# Mutating a minibinder against a Pseudomonas helix-turn-helix regulator

The target was a helix-turn-helix transcriptional regulator from Pseudomonas, or possibly one domain of it: MVSIQNNKKGNKRSQKNLHLSERTLKAIVDYIESEISLAISVSEMAEIATQSRFYFARTFRASTGRSPQSYVLDSRLRRAEFLLSETDISLSKIANDSGFNSHSYFTTTFKKRIGITPGQYRDLHR

The starting design was an 86-residue minibinder: SLSEVARGLRYMARNHGIGRAPAEILERVARKVERGEPLTPGERRIVNAMEAILDAISEGRDPERAFDEFFEALIEVLEEEEEEEQ

The predicted pose of the binder on its target:
Amino acid sequence: MVSIQNNKKGNKRSQKNLHLSERTLKAIVDYIESEISLAISVSEMAEIATQSRFYFARTFRASTGRSPQSYVLDSRLRRAEFLLSETDISLSKIANDSGFNSHSYFTTTFKKRIGITPGQYRDLHR
Amino acid sequence: SLSEVARGLRYMARNHGIGRAPAEILERVARKVERGEPLTPGERRIVNAMEAILDAISEGRDPERAFDEFFEALIEVLEEEEEEEQ
């Protein structure tokens, strides 16, 4: 029986070795969701993964398609979208509850990522 | 300064278990900075982030955000070069 010998570098399984395990990714996502209204640091995410900051940034991007910073921002914006569409609470309180430091930063960032202001978004989804 | 930026880049390349390919990128960028050679947009982003790290440190500010940008810029250059090799 002839075994298929290939020229692959057996020690370098780059794509599989670069991904976070499902358990680790869930722990990081749970951390982000539990802390969404507070300061979140990439260093703390890396500690959860027991990885250096550089290696964590690589594996997180490989696993999610986004940098850690972008993932957190997108998570905050998803929280804000939900609150805008499902509640009547003020834009200022939504910014705070979604982890933004100021109403003006929230409005600018939301518009940059979503394409319209939070007020416009709320109007469209009522 | 540019000489401080080049030293910072070499320090990161040599001291943090960053891997051979990322370290070679940083050494190359450090040489380009020292020689005044043109930088690609990705290399410029790396240099700008190192300047921000050094500025934050010299001003007594927390450099965490600048470090995050530095590693993201480095990863983008690394991924771009890995794709070109294919």

All structures and effects on binding were computed with a model, and none was measured in an experiment.

The site on the target combined an aromatic ring, Phe54, with positively charged Arg53, Arg58 and Arg61, along with Val42, Ala57 and Gln69. The binder laid its fourth helix across this surface, offering both nonpolar and acidic side chains, while its loop residue Ile18 and second-helix Pro22 also met Phe54. Each new design was made from the baseline, the best design up to that point, and compared with it.

## The acidic edge facing target Arg61

The first mutation, Glu76Asp, made the modelled interaction stronger. This fourth-helix residue formed a salt bridge with target Arg61 both before and after. Nearby, binder Glu72 gained contact with target Ser67, and binder Ile75 with Arg61, while binder Asp68 lost a backbone hydrogen bond to target Gln69. Aspartate is one carbon shorter than glutamate and may have let the helix settle closer. This design became the baseline.

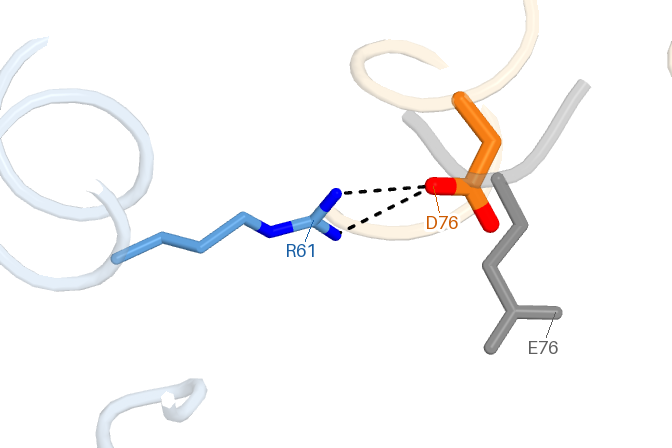
Glu76Asp beside target Arg61, with the old side chain in gray, the new one in orange and the target in blue. In every panel, a dashed line is a polar contact in that particular model; the text goes by what most predictions agree on, which may be fewer bonds.

## Positions outside the contact surface

With Ile53Val/Arg65Ala, predicted binding was essentially unchanged. Neither binder position, in the third and fourth helices respectively, had a persistent contact with the target before or after, which may be why smaller side chains were tolerated. The baseline was kept.

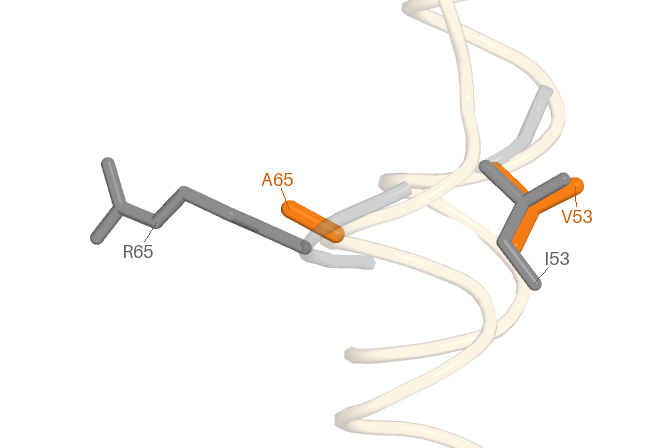
Ile53Val and Arg65Ala on the binder, with no target residue near enough to draw.

His16Glu/Asn48Asp/Arg65Ala was more likely to bind, by the model. Contacts did not explain this, since loop position 16, third-helix position 48 and position 65 all remained without a steady partner. Each mutation made the binder more negative, which plausibly suited an arginine-rich site, but none could be credited individually. All three were carried forward.

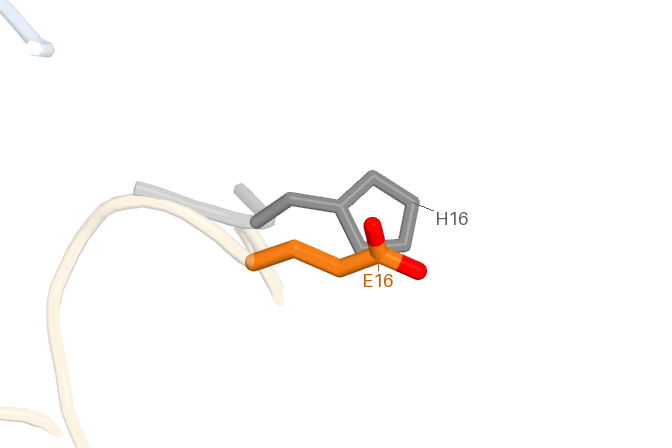
His16Glu on the binder, with no target residue close enough to appear.

## The surface around target Arg53 and Phe54

Gly19Thr/Asp68Gln/Phe71Tyr was predicted to bind far more weakly, and the model could not place it reliably on the target. In the baseline's fourth helix, Asp68 had paired with target Arg53 and touched Gln69, while Phe71 lay against Arg53 and Phe54. Loop residue Gly19 had no regular partner. The lost charge, a hydroxyl added to a packed ring, or a less flexible loop could each have contributed.

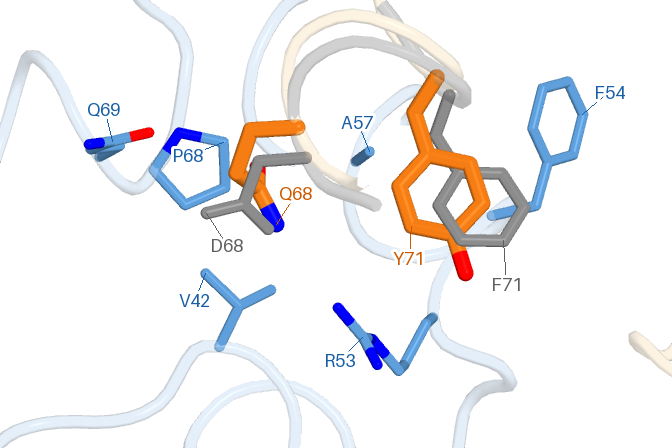
Asp68Gln and Phe71Tyr among target Val42, Arg53, Phe54, Ala57, Pro68 and Gln69.

Ile18Phe/Phe71Glu/Leu78Glu made the modelled interaction much weaker, leaving no dependable bound structure. Binder Ile18 and Phe71 had both rested on target Phe54, and binder Leu78 on target Arg58. Two nonpolar contact residues became charged and a third grew bulkier, so blame could not be assigned. Extra negative charge apparently did not compensate for disturbed packing.

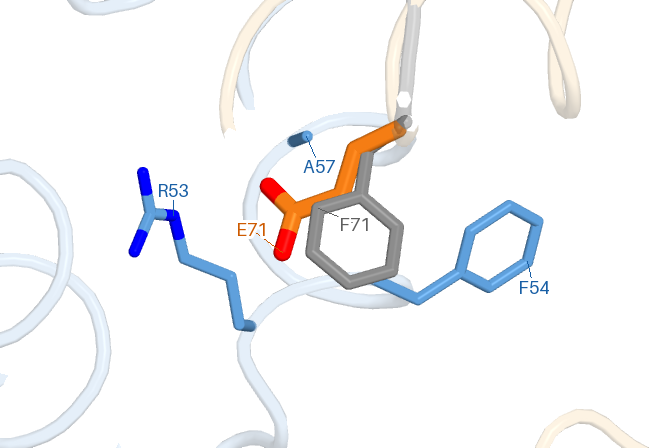
Phe71Glu, overlaid on the earlier design's pose, with target Arg53, Phe54 and Ala57.

The single mutation Asp68Phe was predicted to bind more tightly. The aspartate's salt bridge to target Arg53 gave way to a ring that nestled against target Val42, Arg53, Ala57 and Gln69. Binder Glu64 also exchanged its salt bridge with Arg53 for a hydrogen bond to target Ser43, and binder Glu16 now paired with Arg53. The ring probably covered nonpolar surface that aspartate could not, while the loop supplied the countercharge. Phe68 joined the baseline.

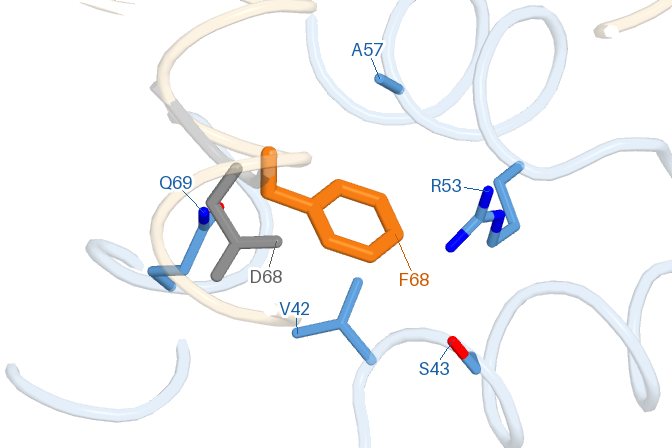
Asp68Phe with target Val42, Ser43, Arg53, Ala57 and Gln69.

Phe68Gln left the binder far less likely to bind, by the model. Of the ring's partners, glutamine kept only target Gln69, and the hydrogen bond from binder Glu64 to target Ser43 disappeared. Binder Gly17 gained a backbone hydrogen bond to target Ser52, and binder Glu79 a salt bridge to target Arg58, but these seemed a poor substitute for aromatic packing.

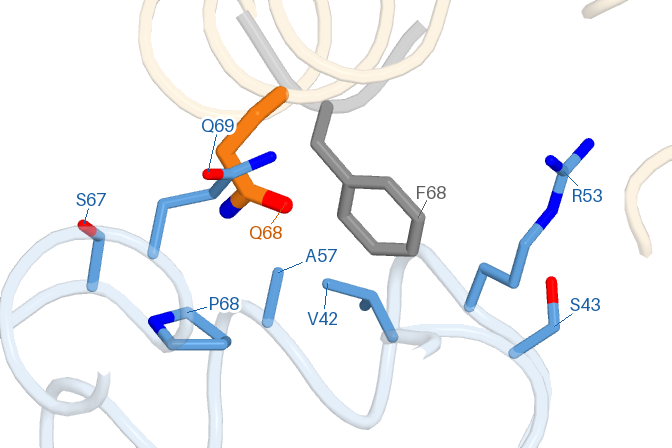
Phe68Gln with target residues including Val42, Arg53, Ala57 and Gln69.

## The rim of the interface

For Pro22Met/Glu69Asn/Asp76His, the modelled interaction weakened sharply, and the binder's placement became uncertain. Binder Pro22 had leaned on target Phe54, binder Glu69 had grazed target Gln69, and binder Asp76 had paired with target Arg61. Losing the rigid proline or the acid facing Arg61 might have been responsible, but this design did not separate the effects.

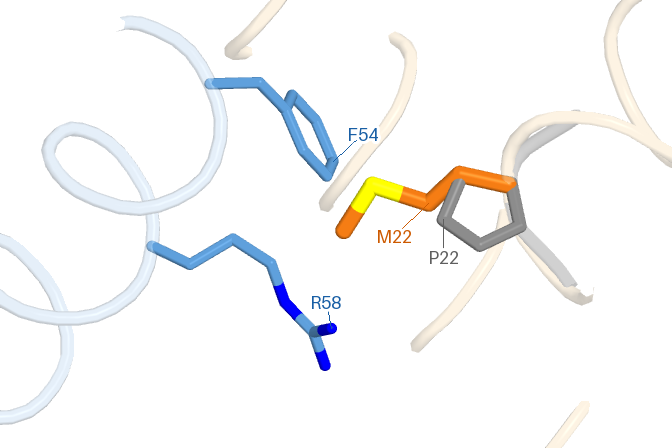
Pro22Met, superimposed on the earlier design's pose, near target Phe54 and Arg58.

Glu16Met/Glu85Arg was predicted to bind more weakly. Methionine only brushed target Arg53, where glutamate had formed a salt bridge. Position 85, near the binder's C terminus, had no lasting contact in either form. The missing salt bridge was the more direct explanation, although added positive charge could also have mattered.

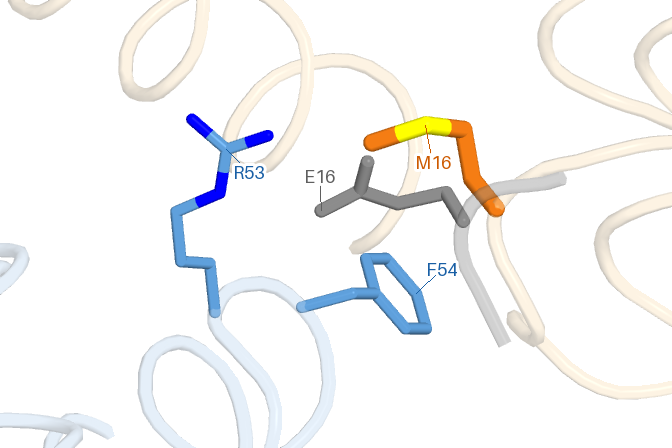
Glu16Met beside target Arg53 and Phe54.

Tested alone, Glu69Asn left the modelled interaction about the same and was not adopted. Both side chains made only glancing contact with target Gln69. This fourth-helix acid therefore appeared dispensable, suggesting that the earlier Pro22Met/Glu69Asn/Asp76His result owed more to its other mutations.

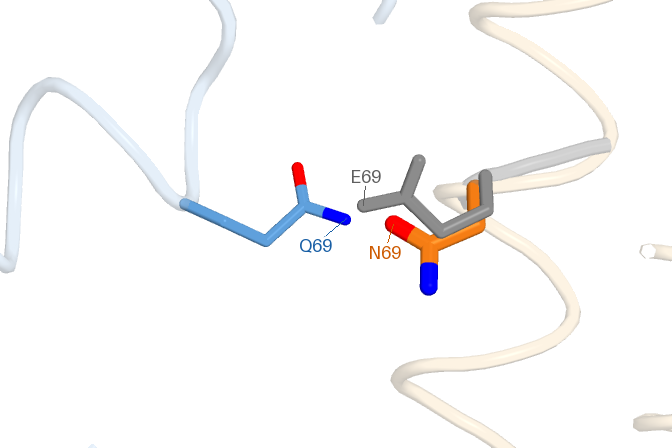
The binder's Glu69Asn next to the target's Gln69.

By the model, Glu72Lys was much less likely to bind, and no trustworthy arrangement of the complex emerged. Glu72, on the fourth helix, had formed a salt bridge with target Arg61 and touched target Ser67. Reversing its charge probably replaced attraction to the arginine with repulsion.

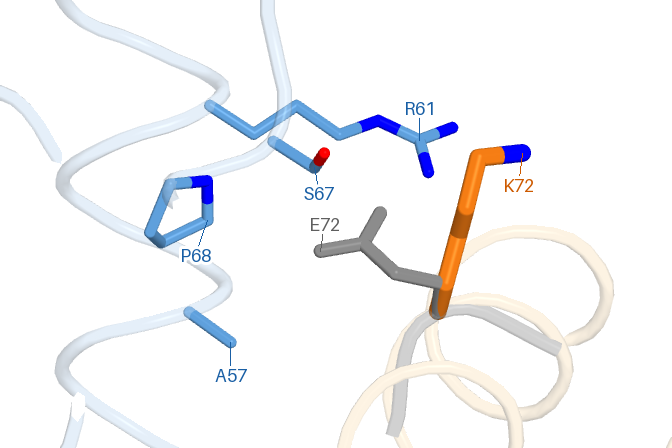
Glu72Lys, placed on the earlier design's pose, with target Ala57, Arg61, Ser67 and Pro68.

Glu16Tyr greatly weakened predicted binding. The loop's salt bridge to target Arg53 dwindled to a faint contact, and binder Glu64 lost its hydrogen bond to target Ser43. Neither methionine nor tyrosine had stood in for glutamate, which suggested that the charge mattered in this baseline. The bulky ring may have carried an additional cost.

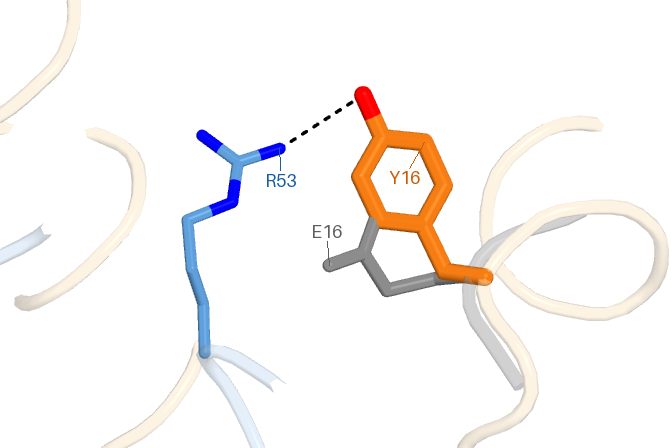
Glu16Tyr near target Arg53, with the old binder laid onto the new pose.

## Along the fourth helix and the neighbouring loop

With Ile75Asp, the modelled interaction became far weaker, and the binder had no well-defined position. Ile75 had sat among target Phe54, Ala57, Arg58 and Arg61. Two nearby arginines might seem to invite an acid, but arginine also has a hydrocarbon stem. Aspartate likely sacrificed nonpolar packing and put a charge where water could not easily reach it.

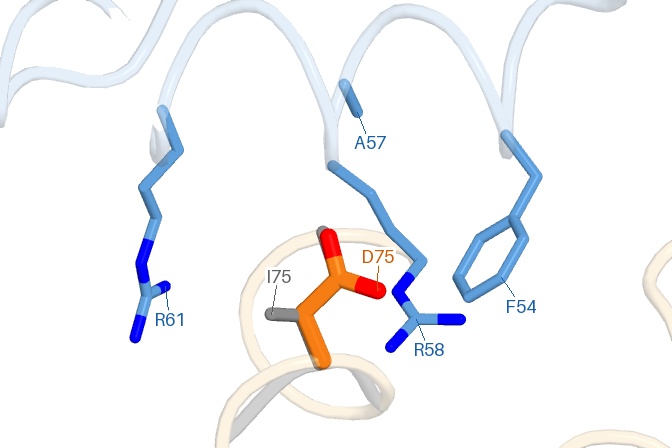
Ile75Asp, overlaid on the earlier design's pose, among target Phe54, Ala57, Arg58 and Arg61.

The reversion Asp76Glu was predicted to bind more weakly. Either acid formed the salt bridge with target Arg61, so the contacts did not account for the difference. The result agreed with the first design, however, and pointed to a preference for the shorter side chain.

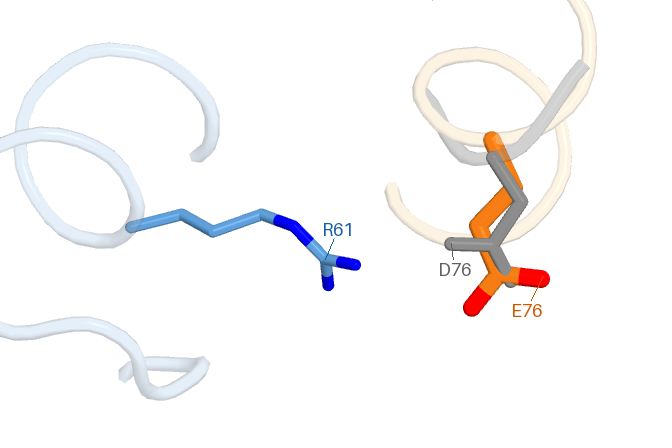
Asp76Glu facing target Arg61.

Ile18Lys/Leu74Pro/Glu79Leu was far less likely to bind, according to the model, which found no convincing fit. Binder Ile18 and Leu74 had contacted target Phe54, and binder Glu79 had paired with target Arg61. The design put a charge beside the ring, introduced a proline that could distort the helix, and removed a salt-bridging acid. Any of these might have done the damage.

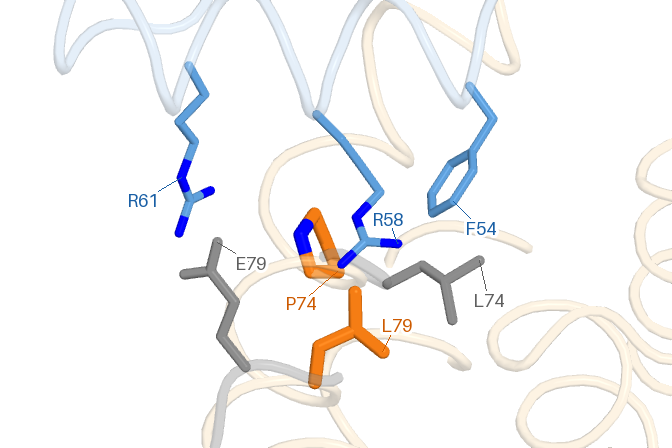
Leu74Pro and Glu79Leu, set on the earlier design's pose, with target Phe54, Arg58 and Arg61.

Phe68Ala weakened the modelled interaction. Alanine still touched target Gln69 but no longer reached Val42, Arg53 or Ala57, again consistent with a need for the ring's packing. Glutamine had cost more despite being larger, perhaps because its polar amide suited this spot less than a methyl group did.

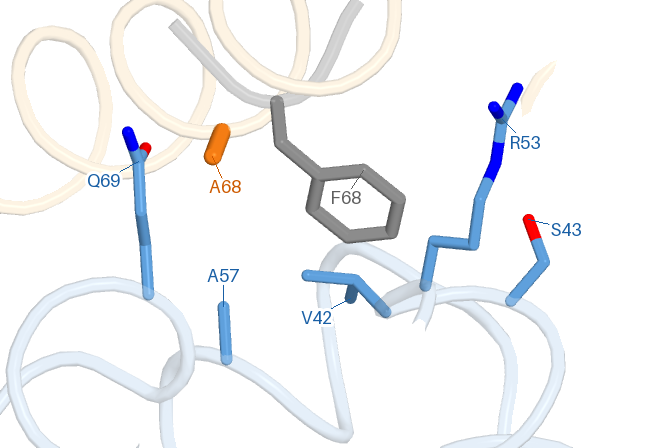
Phe68Ala with target Val42, Ser43, Arg53, Ala57 and Gln69.

Gly17Pro/Leu78Ile was predicted to bind more tightly and became the baseline. In the loop, proline kept glycine's light contact with target Ser52 and also skimmed Phe54. On the fourth helix, leucine's packing against target Arg58 gave way to marginal isoleucine contacts with Phe54 and Arg58. Such faint contacts did not explain the gain. Proline may have stiffened the loop between binder Glu16 and Ile18, but neither mutation was tested alone.

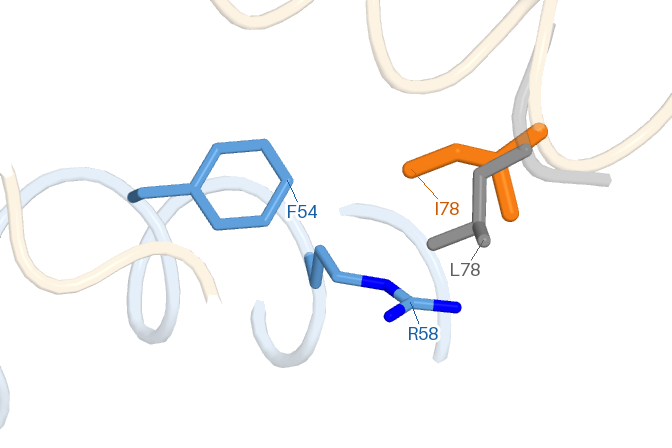
Leu78Ile beside target Phe54 and Arg58.

## The interface as a whole

That last design was the best overall and was predicted to bind far more tightly than the start. It carried His16Glu/Gly17Pro/Asn48Asp/Arg65Ala/Asp68Phe/Glu76Asp/Leu78Ile.

Its sequence was: SLSEVARGLRYMARNEPIGRAPAEILERVARKVERGEPLTPGERRIVDAMEAILDAISEGRDPEAAFFEFFEALIDVIEEEEEEEQ

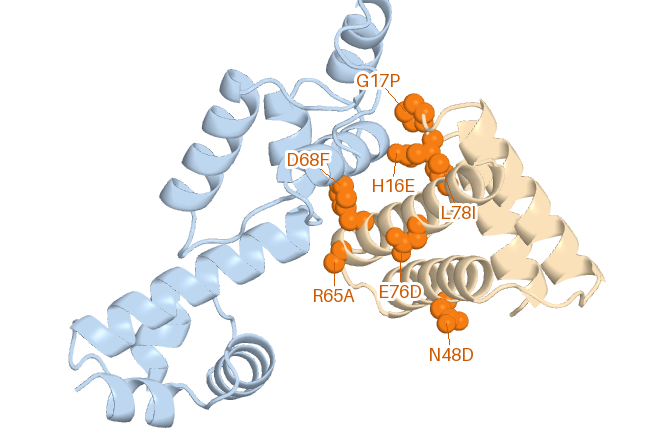
The final complex, with the target in pale blue, the binder in pale orange and side chains that differ from the start as orange spheres.

The predictions favored a nonpolar centre. Binder Ile18, Pro22, Phe71, Leu74 and Ile75 gathered around target Phe54, and binder Phe68 covered target Val42, Arg53 and Ala57. Single mutations supported a large nonpolar ring at 68 and a hydrophobic side chain at 75, whereas the others were changed only in combination.

Around that centre, the predictions favored acids with specific partners: binder Glu16 for target Arg53, and binder Glu72, Asp76 and Glu79 for target Arg61, with aspartate preferred at 76. Binder Glu64 added hydrogen bonds to target Ser43 and the Val42 backbone, and binder Ala65 made a backbone hydrogen bond to target Gln69.

By the model, the changes to avoid were putting polar or charged residues in the centre, shrinking Phe68, replacing the acid at 16 and reversing the charge at 72. A proline within the fourth helix was also suspect. Negative charge appeared to suit this arginine-rich target at the rim, provided the nonpolar packing in the middle stayed intact.